The target is the protein component of ribonuclease P from Gemella, part of the enzyme that trims the 5′ ends of precursor tRNAs. The site spans an exposed face of its β-sheet and the neighbouring helices and loops, where hydrophobic side chains lie among many lysines and arginines.

Target sequence: MKKEYRVKRSQDFDNIIRKKQSFANRQFVIYYQKNNLDHMRLGISVSKKLGKAFERNKIKRYIRETFKTRKELVKNYDIIVIARPGAKDMPFLEFGSSIDHVLKRSKLMKAKRS

The binder is an 81-residue helical minibinder that meets this site mainly through its first and third helices.

Starting sequence: QMEELFEEFIEIMLEVHEAAGDEKKLEKVVARFNRFKTRFLAAVAQMKREGDPEAPFFFSVFKNMESLFNKDLKKAEALIQ

In silico complex, binder last:
Amino acid sequence: MKKEYRVKRSQDFDNIIRKKQSFANRQFVIYYQKNNLDHMRLGISVSKKLGKAFERNKIKRYIRETFKTRKELVKNYDIIVIARPGAKDMPFLEFGSSIDHVLKRSKLMKAKRS
Amino acid sequence: QMEELFEEFIEIMLEVHEAAGDEKKLEKVVARFNRFKTRFLAAVAQMKREGDPEAPFFFSVFKNMESLFNKDLKKAEALIQ
């Protein structure tokens, strides 16, 4: 994912946490805040408790791949996605379903075009 | 090393969600946040001693972190049975 689609560290994090908007399912917690860009941005966090670096990098890669196909469908928000232990052994196809669930319940999906 | 502190804050917030409804686990998360608070504010104090002009910004960041932690903590405590 290009750098322009990444949540940057201090200022971006402060903006997101200041709004205190969150949603969680069994696999993910998200924090989100509307941005002033023409696209969404993604930050990913995977706890060291979920495995070795290789295992954590696999989870990060699955999340990035899931968002590659959804970035045009997501409202202009900065989103931090935090993987919970429930995501550790989840097949890639289920990442899509689980991420769609948190996005829809948080009302982050764009409306259908007319 | 503010980056490492930001990563630790995110892990603490994950632990709040994982501990939801569990009083003993939530007590441990509060203790972890209090240790994090000490470390974060020590880092801000060091920035002040070095004349770093961003010290007030990071103190404000900590206040936002504490506010978010308390909000999510209250939600998690509301699930204790």

Every structure here is modelled, and every effect on binding comes from a calculation on the interface rather than from an experiment. Each mutant is made from, and compared with, the incumbent, meaning the best design so far.

## Mutant 1: S67Y

What does S67Y do in the binder's third helix? Predicted affinity falls. Ser67 hydrogen-bonds to target Lys20, and a much longer tyrosine probably cannot put its hydroxyl in the same place. The mutant has no reliable modelled position, so its own contacts are unknown.

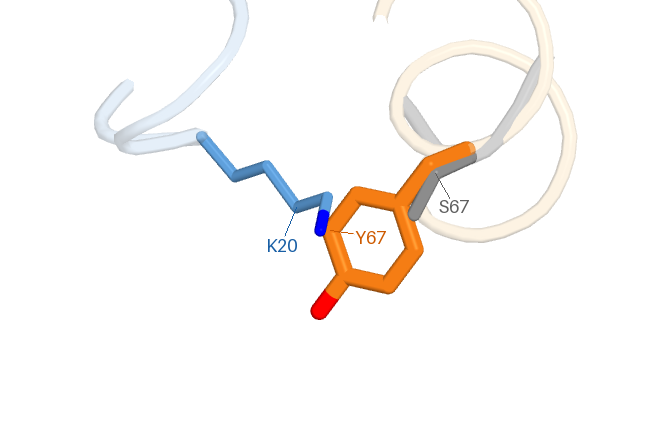
S67Y is overlaid on the incumbent's pose near target Lys20, with the old side chain gray, the new one orange and the target's residues blue. Only one of the repeated predictions is pictured each time, with dashes for its possible hydrogen bonds; the text goes by what most predictions agree on, which may be fewer bonds.

## Mutant 2: E11Y and K71L

How do E11Y in helix 1 and K71L in helix 3 fare together? The pair is predicted to be harmful. Binder Glu11 only grazes target Ser47 and Lys48, while binder Lys71 rests against target Lys20 and hydrogen-bonds to its backbone. Leucine's side chain cannot make that bond, but the mutant's placement is uncertain and either edit could be responsible.

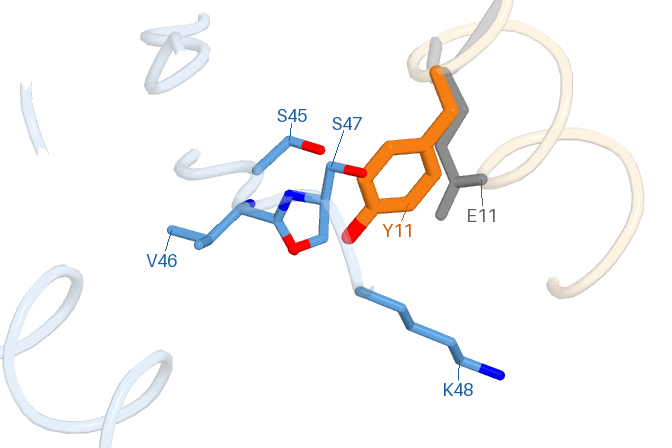
E11Y is superimposed on the incumbent's pose beside target Ser45, Val46, Ser47 and Lys48.

## Mutant 3: E3Y

What follows from E3Y, near the start of helix 1? Predicted binding is reduced. Binder Glu3 has no lasting contact with the target, and the mutant cannot be placed confidently, so contacts do not explain this. Losing a negative charge near so basic a protein may matter.

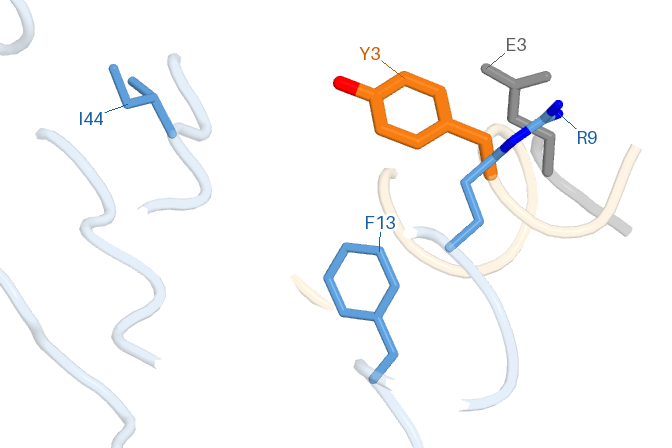
E3Y is laid over the incumbent's pose, with target Arg9, Phe13 and Ile44.

## Mutant 4: D72Y

How does helix 3 respond to D72Y? The edit is predicted to be harmful. Binder Asp72 hydrogen-bonds to Tyr31 on the target's sheet. No dependable arrangement emerges for the mutant, but a bulky ring seems a poor substitute for a short carboxylate that accepts this bond.

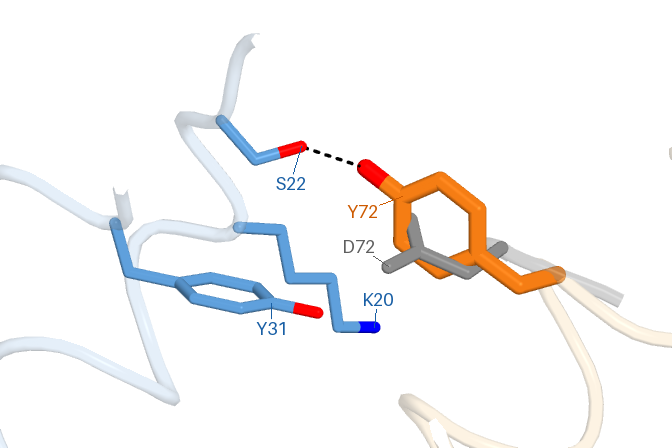
D72Y is shown with target Lys20, Ser22 and Tyr31.

## Mutant 5: F9R

What happens when F9R puts a charge into helix 1? Predicted affinity falls, and the binding geometry becomes uncertain. Binder Phe9 only brushes target Ile17, which explains little. Arginine may disturb the binder's own packing or be repelled by the basic target.

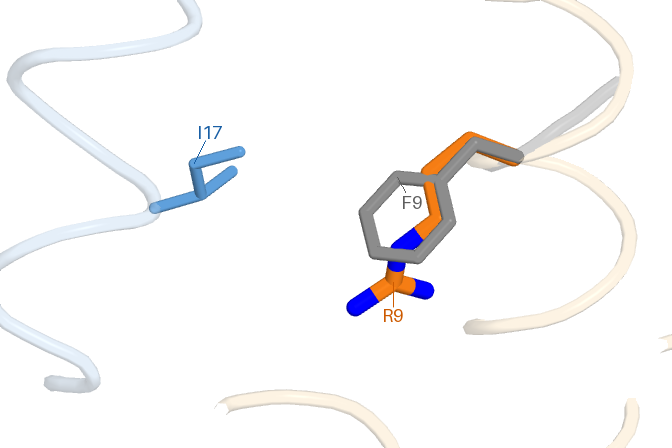
F9R is overlaid on the incumbent's pose near target Ile17.

## Mutant 6: L14Y and K75H

What comes of pairing L14Y in helix 1 with K75H in helix 3? Predicted binding is reduced. Binder Leu14 nestles against target Ile82 and Arg84, whereas binder Lys75 hardly reaches target Ser22. Tyrosine may be too large for the leucine's space, though without a trustworthy model of the mutant, or separate edits, the cause stays open.

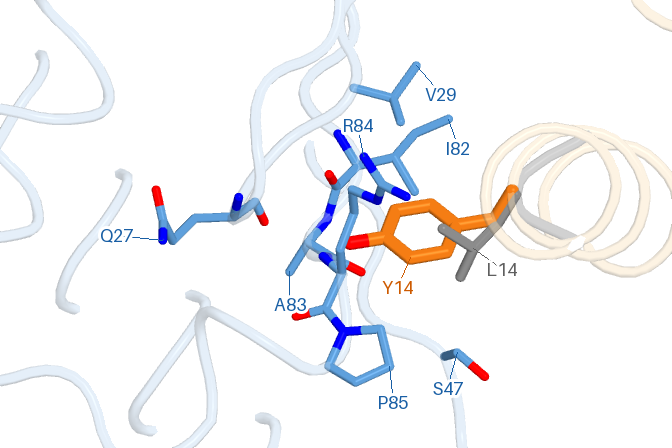
L14Y is superimposed on the incumbent's pose among target residues including Val29, Ile82 and Arg84.

## Mutant 7: F57H

Does it matter if F57H exchanges one ring for another in helix 3? It does: predicted affinity falls. Binder Phe57 lies against target Ser10 and Gln11. The smaller, more polar histidine may cover that patch less well, although its contacts cannot be assigned with confidence.

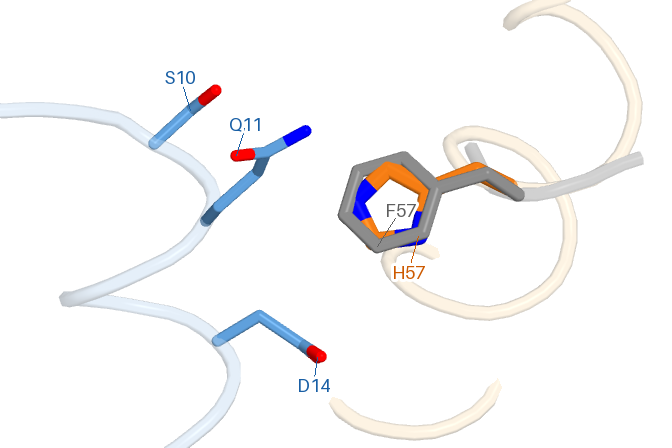
F57H appears beside target Ser10, Gln11 and Asp14.

## Mutant 8: V61H and K75N

How do V61H and K75N, both in helix 3, turn out? Together they are predicted to be harmful, and the complex is poorly defined. Binder Val61 sits against target Asp14, while binder Lys75 is peripheral. A rigid, polar ring may fit badly at position 61, but the loss cannot be assigned to either edit.

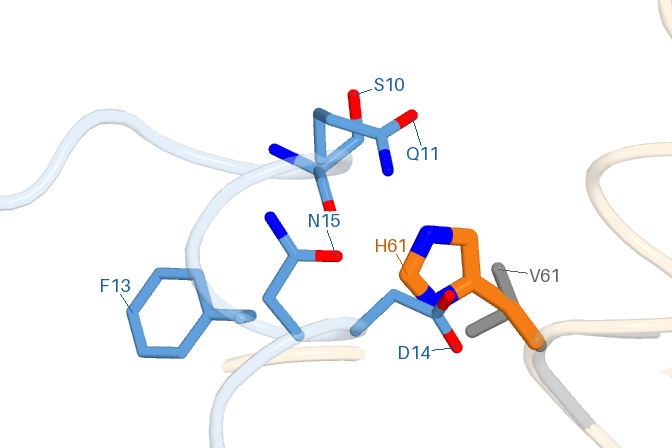
V61H is laid over the incumbent's pose near target residues including Phe13 and Asp14.

## Mutant 9: L68V

What is the effect of shortening a helix 3 side chain with L68V? Predicted binding is reduced. Binder Leu68 fits among target Ile17, Lys20 and Tyr31. The mutant's position is unresolved, but valine probably lacks the reach to span them, and its β-branching suits a helix less well.

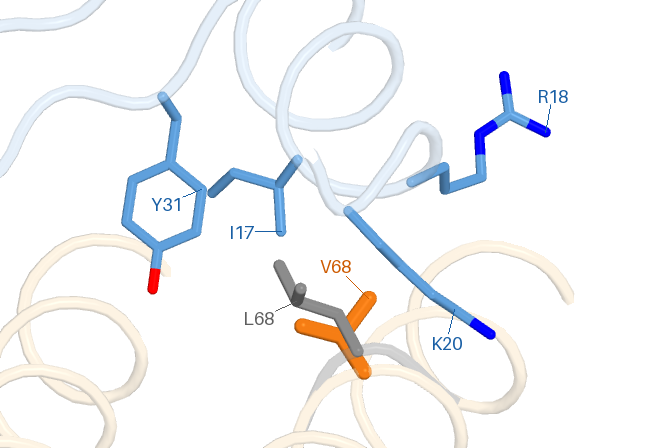
L68V is shown with target Ile17, Arg18, Lys20 and Tyr31.

## Mutant 10: E3L and L14Y

What if helix 1 carries both E3L and L14Y? Predicted affinity falls, with no convincing placement of the binder. The pair removes the charge of binder Glu3 and replaces the leucine beside target Ile82 and Arg84. Both mutants containing L14Y lose ground, which casts suspicion on tyrosine there, but neither tests it alone.

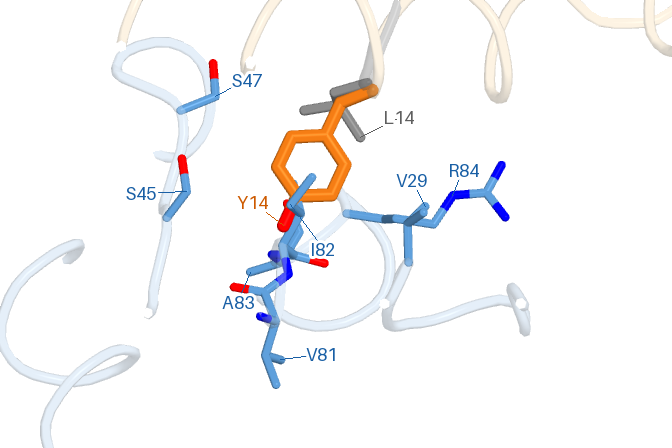
L14Y is overlaid on the incumbent's pose among target residues including Ser45, Ile82 and Arg84.

## Mutant 11: E18W

How does E18W fare toward the end of helix 1? It is predicted to be harmful. Binder Glu18 forms a salt bridge with target Arg84 and leans on Pro85. Where the tryptophan would sit is unclear, but it cannot supply the charge pairing, a likely reason for the loss.

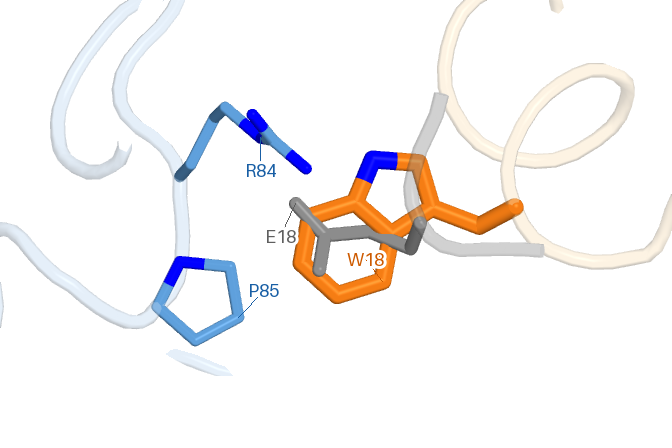
E18W appears beside target Arg84 and Pro85.

## Mutant 12: F57E

What does an acid do in helix 3, introduced by F57E? Predicted binding is reduced, and the mutant finds no well-defined position. As with histidine, the phenyl ring over target Ser10 and Gln11 is lost, suggesting a preference for a broad nonpolar group. Nearby target Asp14 may also repel glutamate.

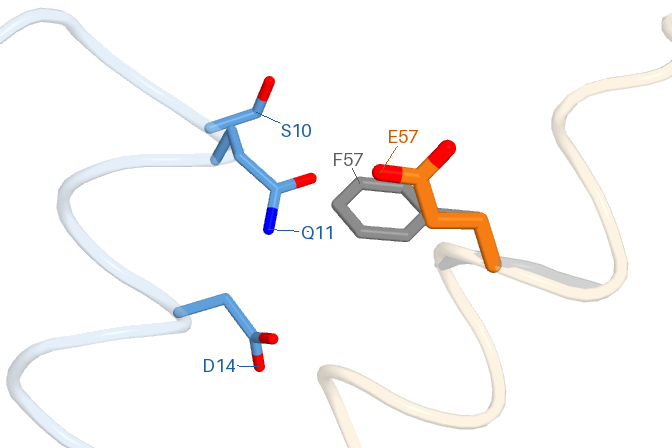
F57E is superimposed on the incumbent's pose, with target Ser10, Gln11 and Asp14.

## Mutant 13: M65L

What results from the hydrophobic exchange M65L in helix 3? Predicted affinity falls, so the starting design remains the incumbent. Binder Met65 rests on target Ile17. Its flexible, unbranched chain may fit where leucine's fork cannot, though the mutant's model is too uncertain to confirm this.

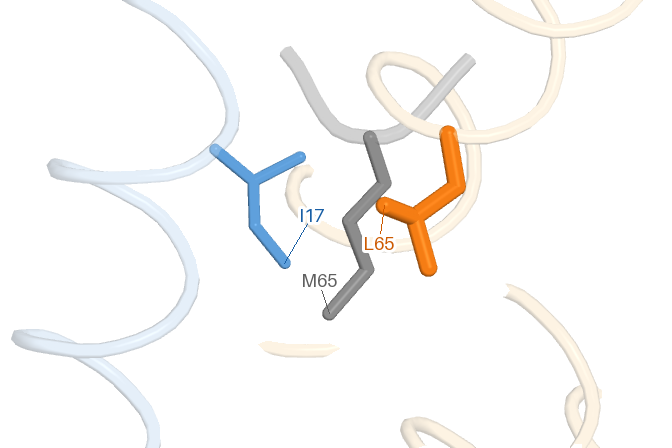
M65L is shown next to target Ile17.

## Mutant 14: F6K

What happens when F6K replaces a ring in helix 1 with lysine? Predicted binding is improved, and this mutant becomes the incumbent. Binder Phe6 simply lies against target Ser10, whereas Lys6 hydrogen-bonds to that serine and runs alongside target Phe13. Lysine seems to suit this mixed patch by offering both a polar tip and a hydrocarbon stem.

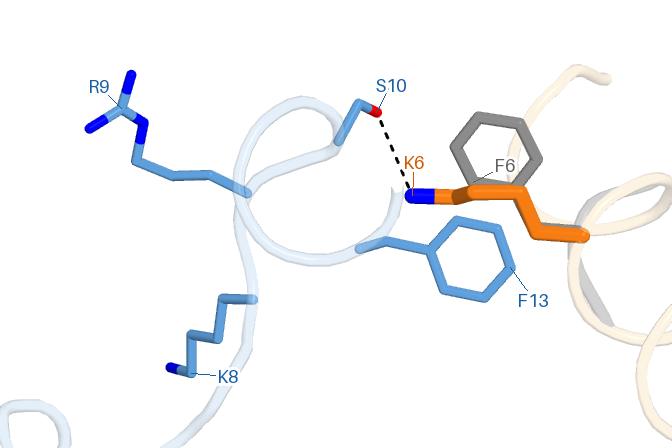
F6K appears with target Lys8, Arg9, Ser10 and Phe13.

## Mutant 15: N64W

How does the new incumbent respond to N64W in helix 3? Predicted affinity falls sharply. Binder Asn64 hydrogen-bonds to target Asp14 and tucks against Ile17 and Arg18. The mutant yields no credible arrangement; tryptophan probably both forfeits the bond and crowds the target's helix.

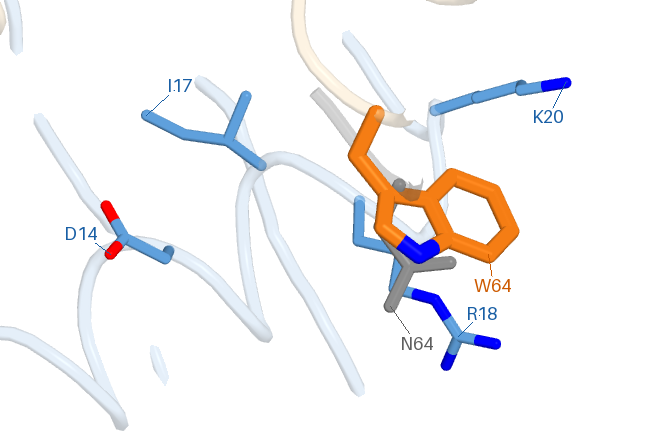
N64W is shown among target Asp14, Ile17, Arg18 and Lys20.

## Mutant 16: E15D and V61M

What do E15D in helix 1 and V61M in helix 3 do together? Predicted affinity rises greatly, and both edits are carried forward. Binder Asp15 keeps the salt bridge that glutamate makes with target Lys49, using a shorter chain. Binder Met61 retains valine's contact with target Asp14 and also reaches Phe13.

Extra hydrophobic packing is a plausible source of the gain, but a less flexible salt bridge could help too. Neither edit is tested alone, so neither can take the credit.

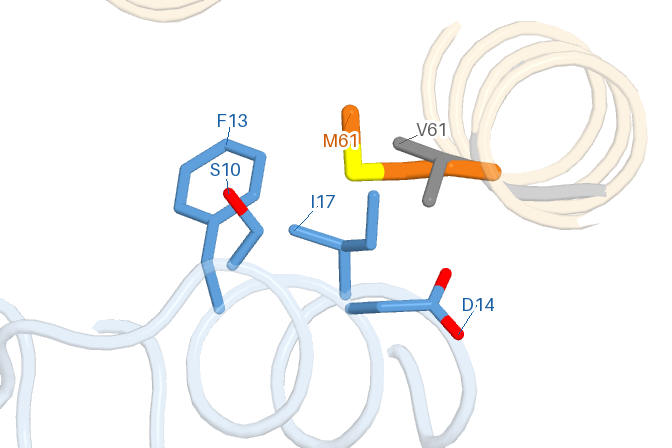
V61M appears with target Ser10, Phe13, Asp14 and Ile17.

## Mutant 17: I10L

Does moving a side-chain branch with I10L in helix 1 make a difference? The edit is predicted to be helpful and joins the incumbent. Binder Ile10 at this stage touches target Phe13 and Ile82. Leu10 keeps those partners and adds Ser45 and Ile80 on the target's sheet. Since the two residues are isomers, the gain probably comes from shape.

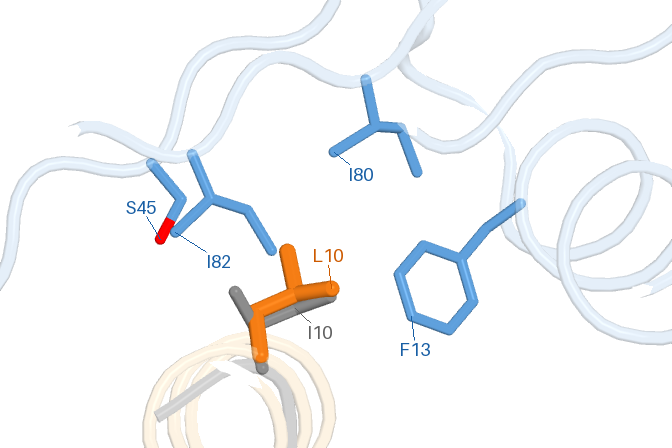
I10L is shown with target Phe13, Ser45, Ile80 and Ile82.

## Mutant 18: K71Q

What follows when K71Q removes a charge from helix 3? Predicted binding is about the same, and the incumbent keeps its lysine. Like Lys71, binder Gln71 lies against target Lys20 and hydrogen-bonds to its backbone. This suggests that a long hydrogen-bond donor suffices here, charged or not.

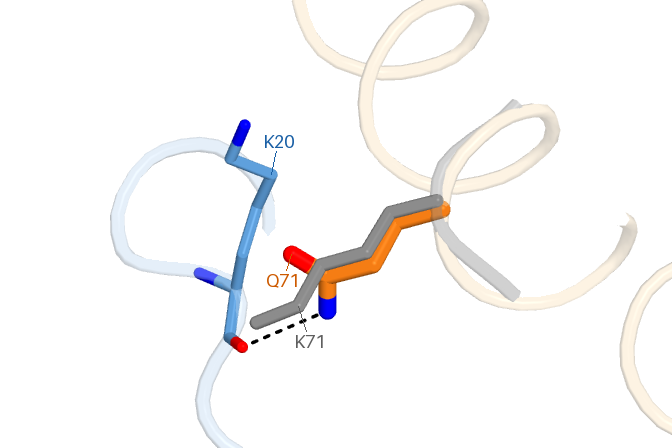
K71Q appears beside target Lys20.

## The best design

The best design carries F6K, I10L, E15D and V61M. Its predicted binding is greatly improved over the start, and its interface is modelled with confidence.

Final sequence: QMEELKEEFLEIMLDVHEAAGDEKKLEKVVARFNRFKTRFLAAVAQMKREGDPEAPFFFSMFKNMESLFNKDLKKAEALIQ

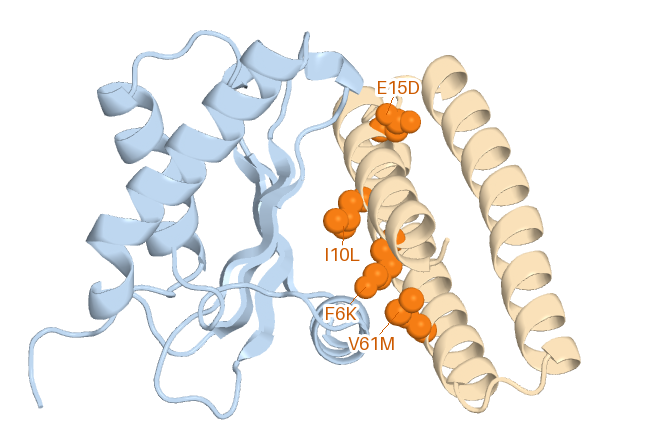
The whole final complex shows the target in pale blue and the binder in pale orange, with the side chains from F6K, I10L, E15D and V61M as orange spheres.

## What this target wants

The predictions favor closely fitted nonpolar side chains over target Phe13, Ile17, Tyr31, Ile80 and Ile82. On the binder, that means leucines at 10, 14 and 68 and methionines at 61 and 65, with Phe57 covering target Ser10 and Gln11 nearby. The evidence at positions 14, 15 and 61 comes only from paired edits.

Around this centre, they favor matched polar partners: binder Lys6 for target Ser10, acids at 15 and 18 for target Lys49 and Arg84, and compact hydrogen-bonding residues at 64, 67 and 72 for target Asp14, Lys20 and Tyr31. Either lysine or glutamine serves at 71.

They disfavor large aromatic rings at binder positions 18, 67, 72 and especially 64, polar replacements for Phe9 or Phe57, and the replacement of Glu3 with tyrosine. Even conservative exchanges need care, since leucine is predicted to help at 10 but to harm at 65.